Researcher: What surface does this nanobody cover on its target, a plasmid stabilization system protein from Salinisphaera sp.?

The target sequence is MQAAKLKPYPWKRLWRTFAAGTVVQIEFLRAARAEAREQAAYYQEIEAGLDECFIDELDRILALLSAYPAIGQRIAEDVRRLDLTGFPHAVVYRLEQGRLLILAISHHRRRPGYWRGRLSN

The starting nanobody is QVQLQESGGGLVQAGGSLRLSCAASGNINSILAYGWYRQAPGKERELVAGIKIFGRTYYADSVKGRFTISRDNAKNTVYLQMNSLKPEDTAVYYCAVNLGGWTNWGTPPHYWGQGTQVTVSS

The predicted pose of the binder on its target:
């Protein structure tokens, strides 16, 4: 019996079945995306390659949050923070059913809680 | 909940260039990464290039130095510039997106476009 070398896309079928019940979406508020881009631009002006290090660390945090949404320190009823390593920033996020909403990429020197006005969205 | 529309495919001579476009609409604020996949007849779909929302890119070894992925944030559009095309690049090219949960390049995408044919003649 000849094994089919053109086997249909089993991971696609498996993925659809798996994803239907377990997807947690990460979403950025517009202000949080702007903060990330502004900070990367700042680091690019300071030193070539520092913006890439910042972006890599932010990407690592997003992957960690994707795997462990509740890993951040609780700082309000449904709001958590997770610090970047090697940079003076935290990801501030709201953990909701089925969604993780990034409220801010907060520099440690910003006024504590300045992002609270974003919660009314 | 994300709609993806590819364009820019076609017939081109070996050594030529094409630029593919992928316009995203719908719940675009949840997109963490875009990918360009390709599938030749009888082959598995493969990731050829990807770009994360803050600019990190990936390229398959077979296309490094020839293909460039880029993003226009204002238009919610991702491009694949394909230079020095070879007959082996002939495939249907699909735009796809990853949402939350995982953003590494080994994770299957959540949403796919319908695909655009690229044919590279000798």
């Amino acid at each position: 019996m000849q094994a089919a070398k053109l086997k249909p896309y089993p991971w696609k079928r498996l993925w659809r079945t798996f994803a239907a019940g377990t997807v947690v979406q990460i979403e950025f508020l517009r202000a949080a995306r702007a903060e990330a881009r502004e900070q990367a631009a700042y680091y690019q002006e300071i030193e070539a390659g520092l913006d890439e290090c910042f972006i890599d660390e932010l990407d690592r945090i997003l992957a960690l949050l994707s795997a462990y949404p509740a890993i951040g320190q609780r700082i309000a009823e449904d709001v958590r923070r997770l610090d970047l390593t090697g940079f003076p920033h935290a990801v501030v996020y709201r953990l909701e059913q089925g969604r993780l909403l990034i409220l801010a990429i907060s520099h440690h020197r910003r006024r504590p809680g300045y992002w609270r006005g974003r919660l009314s969205n | 909940q994300v709609q993806l529309q590819e364009s820019g495919g076609g017939l081109v001579q070996a050594g030529g260039s094409l630029r593919l476009s992928c316009a995203a609409s719908g719940n675009i604020n949840s997109i963490l990464a875009y990918g360009w996949y390709r599938q030749a007849p009888g082959k598995e779909r493969e990731l050829v290039a990807g770009i994360k929302i803050f600019g990190r890119t990936y390229y398959a070894d077979s296309v490094k130095g020839r293909f460039t992925i880029s993003r226009d944030n204002a238009k919610n559009t991702v491009y694949l510039q394909m230079n020095s095309l070879k007959p082996e690049d002939t495939a249907v090219y699909y735009c796809a997106v990853n949402l939350g949960g995982w953003t590494n390049w080994g994770t299957p995408p959540h949403y796919w476009g319908q695909g655009t044919q690229v044919t590279v003649s000798s």

Modeller: It covers a strand around target Ile26 and Phe28 and the neighbouring helices, including one bearing Asp56 and Asp59. Numbering is sequential along each chain, not by an antibody scheme. All structures and outcomes here are a model's predictions, plausible but untested. Each design is compared with the best so far, the parent, and edited residues always belong to the binder.

Researcher: In CDR3, Trp102 has no steady contact and Pro108 rests on target Trp15. Does Trp102His/Pro108Ile favour binding?

Modeller: It is predicted to disfavour binding, so the parent stays. His102 finds no partner, and Ile108 only grazes target Arg13. Losing proline's packing and rigidity may be the cost.

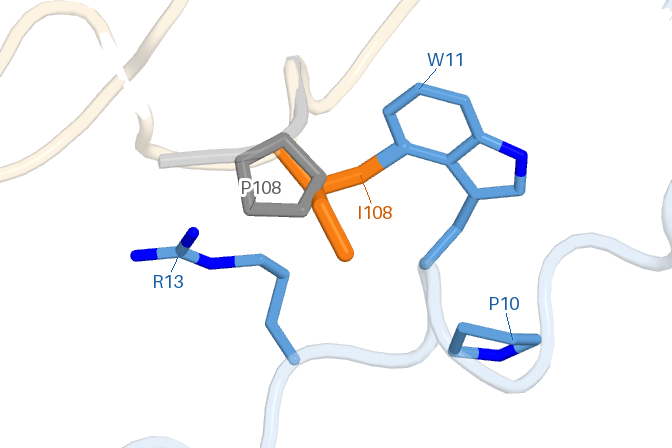
Pro108Ile near target Pro10, Trp11 and Arg13, with the old binder overlaid on the new pose, the old side chain gray, the new orange and the target blue. Each close-up shows one of several predicted models, with close polar atoms joined by dashes; the text goes by what most predictions agree on, which may be fewer bonds.

Researcher: Also in CDR3, Leu99 packs against target Gln25, and the Gly101 backbone hydrogen-bonds to target Ser66. How would binding shift with Leu99Ser/Gly101Ala?

Modeller: It would probably strengthen, and this becomes the parent. Both new residues touch the target only lightly, around Gln25, but the pose moves. Binder Asn27 loses its bond to target Gln25, while binder Asn29 bonds to target Arg33 and binder Phe54 trades target Ile55 for Leu62. The loop may sit better, though neither edit can be credited alone.

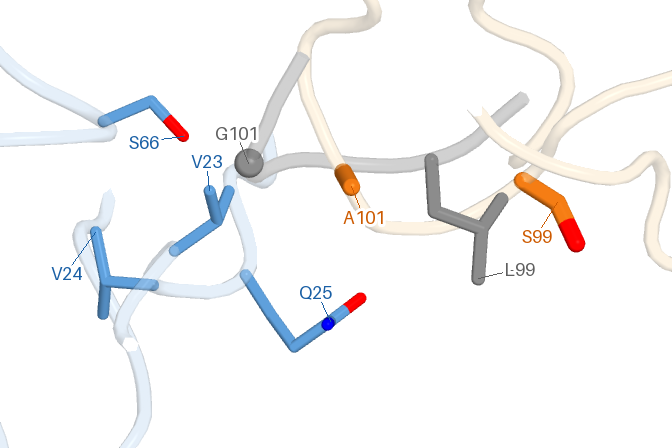
Leu99Ser and Gly101Ala with target Val23, Val24, Gln25 and Ser66.

Researcher: Leu32 in CDR1 lies against target Phe28. Trp102 now packs on target Phe28, Asp59, Leu62 and Ala63, and hydrogen-bonds to Asp59. What happens with Leu32Tyr/Trp102Thr?

Modeller: Predicted binding increases, and both edits carry forward. Thr102 makes little contact, but Tyr32 takes over hydrogen bonding to target Asp59. The pose shifts, costing binder Lys52 its salt bridge while binder Asn27 bonds to target Glu27 and binder Asn29 pairs backbones with target Phe28. Removing the bulky indole may make room for tyrosine.

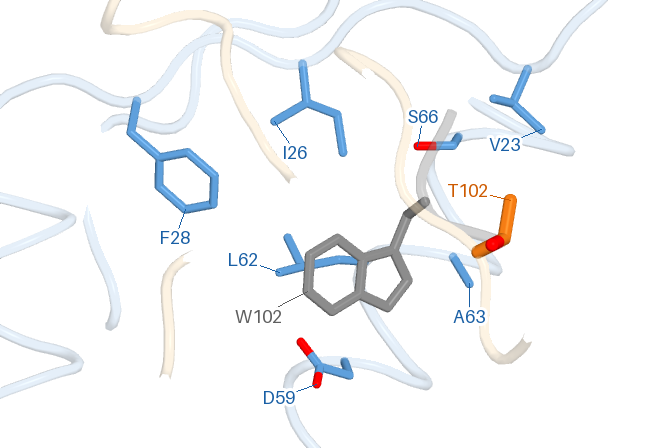
Trp102Thr with target Phe28, Asp59, Leu62 and Ala63.

Researcher: Besides that pairing, Asn29 contacts target Glu27 and Arg33. Phe54 in CDR2 sits among target Phe28, Ala36, Ile55 and Leu58. Does Asn29Asp/Phe54Val help or hinder?

Modeller: It strongly hinders predicted binding, and no reliable pose emerges. Valine probably underfills the hydrophobic patch, and aspartate would bring negative charge beside target Glu27.

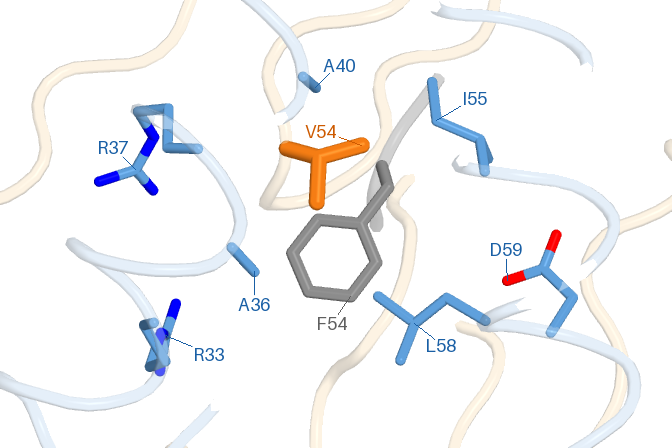
Phe54Val with target Ala36, Ile55 and Leu58.

Researcher: Ala101 now packs on target Leu62 and bonds through its backbone to Ser66, while Pro108 touches target Trp15. How would Ala101Gly/Pro108Leu shift binding?

Modeller: It would likely weaken greatly. Gly101 only skims the helix, Leu108 has no steady partner, and in the shifted pose binder Ser99 loses the backbone bond it had formed with target Ile26. Both edits plausibly loosen CDR3.

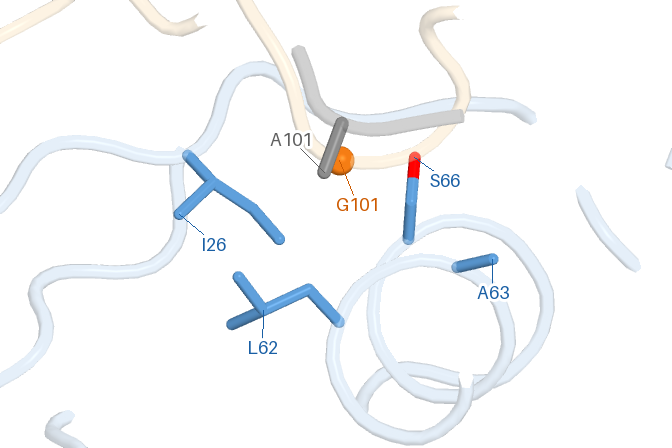
Ala101Gly with target Ile26, Leu62, Ala63 and Ser66.

Researcher: Asn27 hydrogen-bonds to target Glu27, and Ser99 lies against target Gln25 while pairing with Ile26. Suppose I introduce Asn27Tyr/Ser99Asp?

Modeller: Expected binding drops sharply, with no dependable pose. Tyrosine may be too bulky for asparagine's place, and a charge pressed against the strand may be costly to strip of water.

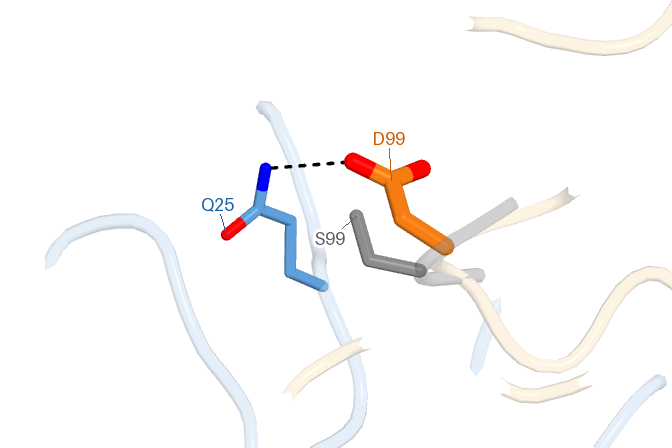
Ser99Asp with target Gln25.

Researcher: Arg56 in CDR2 forms a salt bridge with target Asp56, and Gly106 in CDR3 has no steady contact. Is Arg56Trp/Gly106Ile favourable?

Modeller: It is predicted to be very unfavourable. Trp56 bonds to target Asp51 and packs on Glu52 and Ile55, while Ile106 finds no partner. The pose shifts, and binder Asn27 and Asn29 lose hydrogen bonds. The new packing apparently cannot replace the charge pair and those bonds.

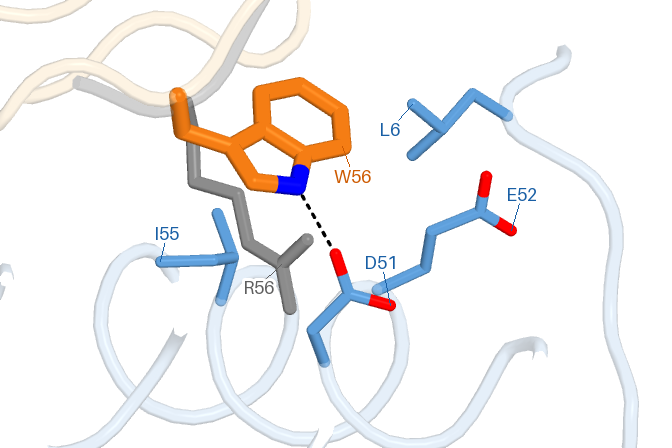
Arg56Trp near target Asp51, Glu52 and Ile55, with the old binder overlaid on the new pose.

Researcher: With Ala101 against target Leu62 and Ser66, and Gly106 free, how would Ala101Gly/Gly106Lys shift binding?

Modeller: It would probably weaken a great deal. Lys106 gains no steady contact, Gly101 merely brushes the target, and binder Ser99 again lets go of the strand as the pose moves. The repetition points toward the missing alanine methyl group.

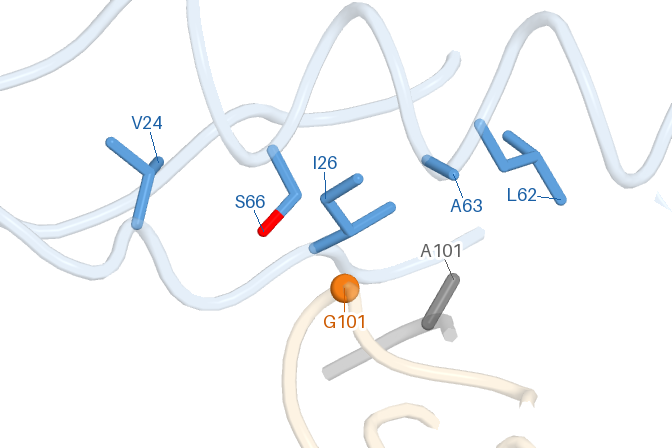
Ala101Gly with target Val24, Ile26, Leu62, Ala63 and Ser66.

Researcher: Next to Ala101 and those same contacts, Thr102 grazes target Val23 and Ala63. What happens with Ala101Gly/Thr102Pro?

Modeller: Predicted binding decreases. Pro102 takes up packing on target Leu62, which may partly compensate, but Gly101 hardly reaches target Ile26, and the pose shifts with binder Ser99 unpaired once more.

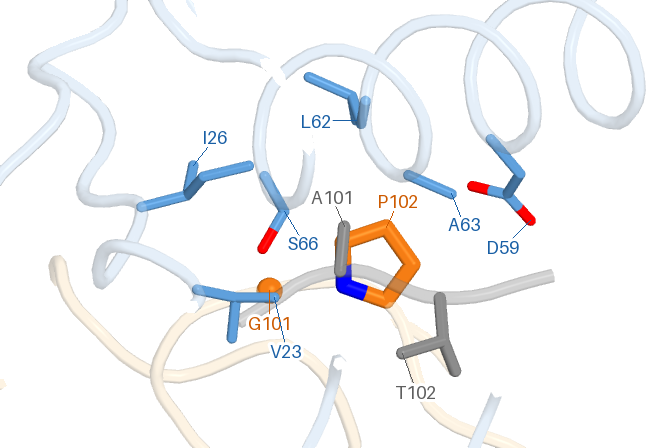
Ala101Gly and Thr102Pro with target Ile26, Leu62, Ala63 and Ser66.

Researcher: Tyr32 bonds to target Asp59, and Ile53 in CDR2 packs on target Phe28. Does Tyr32Asp/Ile53Arg favour binding?

Modeller: The model strongly disfavours it and finds no convincing pose. Asp32 would likely repel target Asp59, while Arg53 would put charge on a hydrophobic contact near target Arg33.

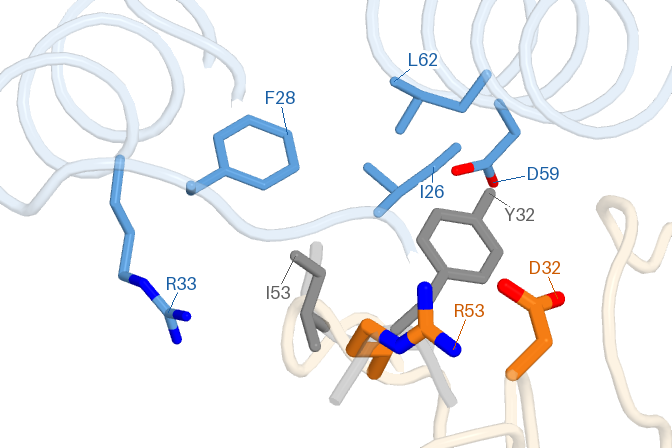
Tyr32Asp and Ile53Arg with target Phe28, Arg33 and Asp59.

Researcher: How would binding shift with Tyr32Trp/Phe54Thr, replacing the partner of target Asp59 and the ring beside target Phe28 and Leu58?

Modeller: It would likely be far weaker, with no trustworthy pose. Tryptophan lacks tyrosine's hydroxyl, and threonine, like valine, seems too small for the hydrophobic patch.

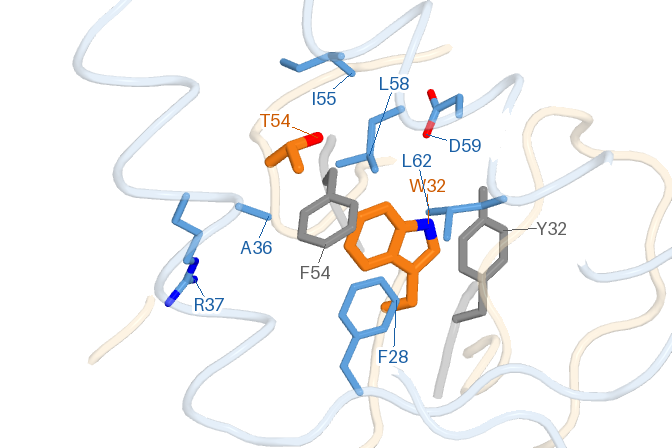
Tyr32Trp and Phe54Thr with target Phe28, Ile55, Leu58 and Asp59.

Researcher: Gly100 in CDR3 lightly touches target Val23, Val24, Gln25 and Ser66. What if I change it along with that Asp59-bonded tyrosine, as Tyr32Arg/Gly100Ser?

Modeller: Computed binding falls steeply, and the pose is uncertain. Arginine could in principle pair with target Asp59, so perhaps the ring's shape matters, or position 100 has no room for a side chain.

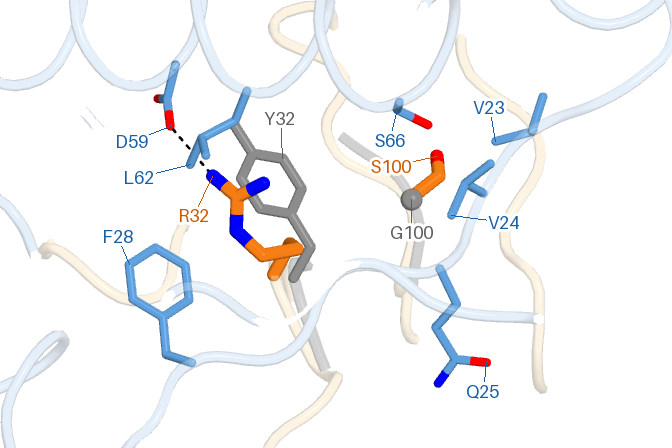
Tyr32Arg and Gly100Ser with target Val23, Gln25, Asp59 and Ser66.

Researcher: Arg56 pairs with target Asp56, and Pro108 rests on target Trp15. Does Arg56His/Pro108Ile help or hinder?

Modeller: It is predicted to hinder binding badly. His56 hydrogen-bonds to target Asp56 and packs on Ile55 and Asp59, Ile108 grazes target Ala20, and binder Lys52 regains its salt bridge. The contacts hardly explain so large a loss, though mostly neutral histidine may be a poor substitute on an acidic helix.

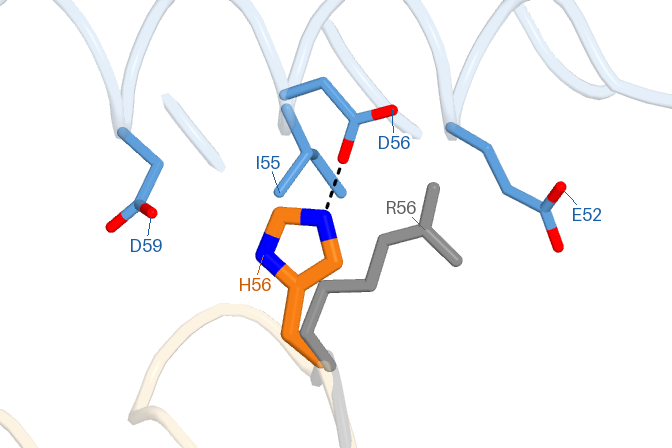
Arg56His with target Glu52, Ile55, Asp56 and Asp59.

Researcher: Lys52 in CDR2 only just reaches target Asp59, and Ala101 sits against target Leu62 and Ser66. How would Lys52Arg/Ala101Leu shift binding?

Modeller: It would probably weaken severely, with no settled pose. Arginine keeps the charge, so the likelier cause is leucine crowding the helix where a methyl group fits.

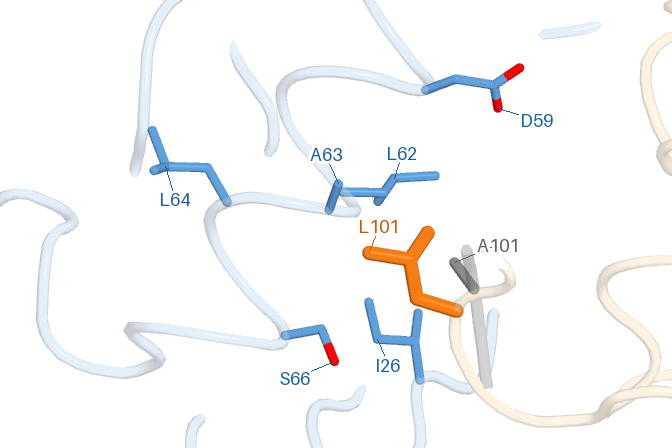
Ala101Leu with target Ile26, Leu62, Ala63 and Ser66.

Researcher: Ser30 in CDR1 packs on target Gln25, and Lys52 remains at the fringe of target Asp59. What happens with Ser30Arg/Lys52Arg?

Modeller: Predicted binding increases, making this the parent. Arg30 hydrogen-bonds to target Gln25 and forms a salt bridge with Glu27, despite target Arg99 nearby. Arg52 bridges to target Asp59, and binder Phe54 adds packing on target Leu62. Both long, positive side chains plausibly contribute, and this casts further suspicion on leucine in the previous design.

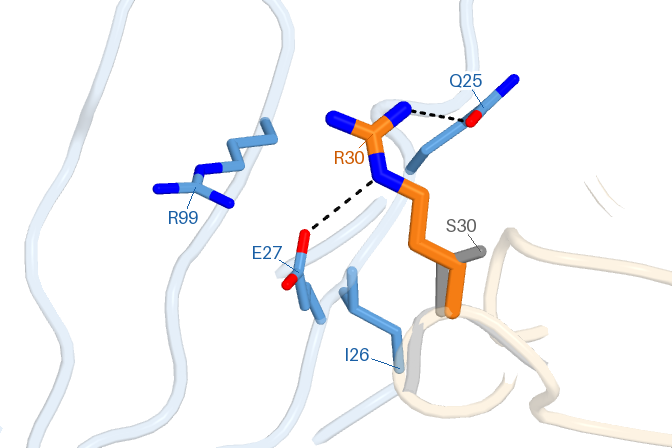
Ser30Arg with target Gln25, Ile26, Glu27 and Arg99.

Researcher: Arg30 now holds target Gln25 and Glu27, while Arg56 packs on target Glu52 and pairs with Asp56. Is Arg30Thr/Arg56Tyr favourable?

Modeller: It is strongly unfavourable in the prediction. Thr30 keeps only packing on target Glu27, and Tyr56 bonds to target Asp51 and lies against Glu52 and Ile55. As with tryptophan there, the pose shifts and binder Asn29 loses its backbone pairing. Binder Arg52 picks up target Asp56, but that seems too little to offset removing two positive charges.

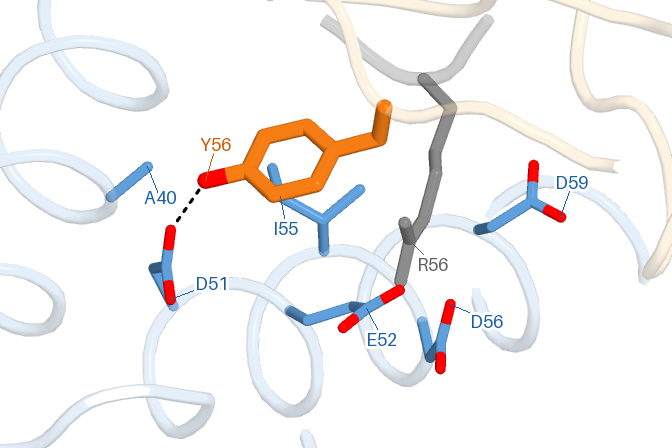
Arg56Tyr with target Asp51, Glu52, Ile55 and Asp56.

Researcher: Tyr32 packs on target Ile26 and bonds to Asp59. Ala101 contacts target Leu62, Ala63 and Ser66. How would Tyr32Asn/Ala101Gly shift binding?

Modeller: It would likely weaken greatly, leaving no credible pose. Asparagine is probably too short to span strand and helix, and glycine gives up the methyl packing.

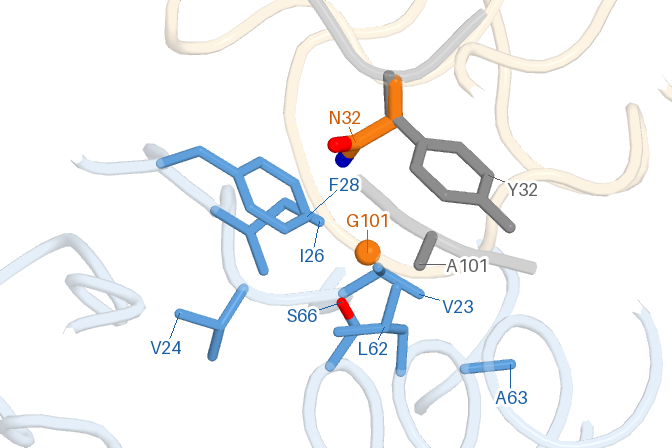
Tyr32Asn and Ala101Gly near target Ile26, Leu62, Ala63 and Ser66, with the variant overlaid on the earlier design's pose.

Researcher: Which design is best overall?

Modeller: The one carrying Ser30Arg/Leu32Tyr/Lys52Arg/Leu99Ser/Gly101Ala/Trp102Thr. It is predicted to bind far better than the start, with a confidently modelled interface.

Its sequence is QVQLQESGGGLVQAGGSLRLSCAASGNINRIYAYGWYRQAPGKERELVAGIRIFGRTYYADSVKGRFTISRDNAKNTVYLQMNSLKPEDTAVYYCAVNSGATTNWGTPPHYWGQGTQVTVSS

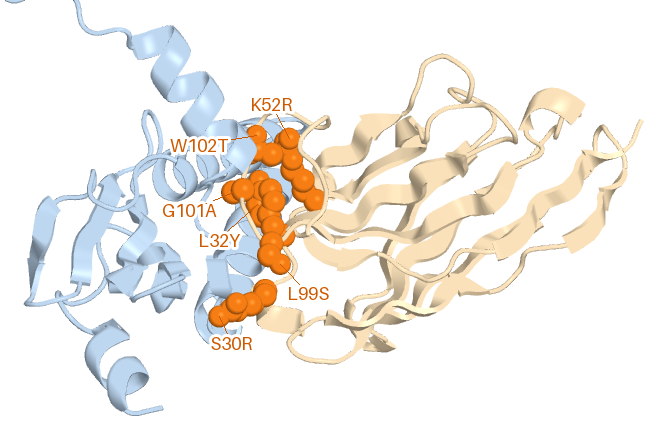
The whole final complex, with the target pale blue, the binder pale orange and side chains that differ from the start as orange spheres.

Researcher: What does this target want from a binder?

Modeller: The predictions favour a hydrophobic core with positive charges around it. Binder Phe54 supplies a large ring against target Phe28, Ala36, Ile55, Leu58 and Leu62, with hydrophobic Ile53 beside it. Arginines at binder positions 30, 52 and 56 meet target Glu27, Asp59 and Asp56 respectively, and binder Tyr32 links target Ile26 to Asp59.

They also favour a close fit along the strand, where binder Asn29 and Ser99 pair backbones with target Phe28 and Ile26, and binder Asn27 bonds to target Glu27. Binder position 101 suits alanine, whose methyl group rests on target Leu62 and Ala63.

Designs fare worse in the model with acidic residues at binder positions 29, 32 or 99, small residues at 54, glycine or leucine at 101, or replacements for Tyr32, Arg56 or Pro108. Because the edits come in pairs, each single-position preference remains an inference.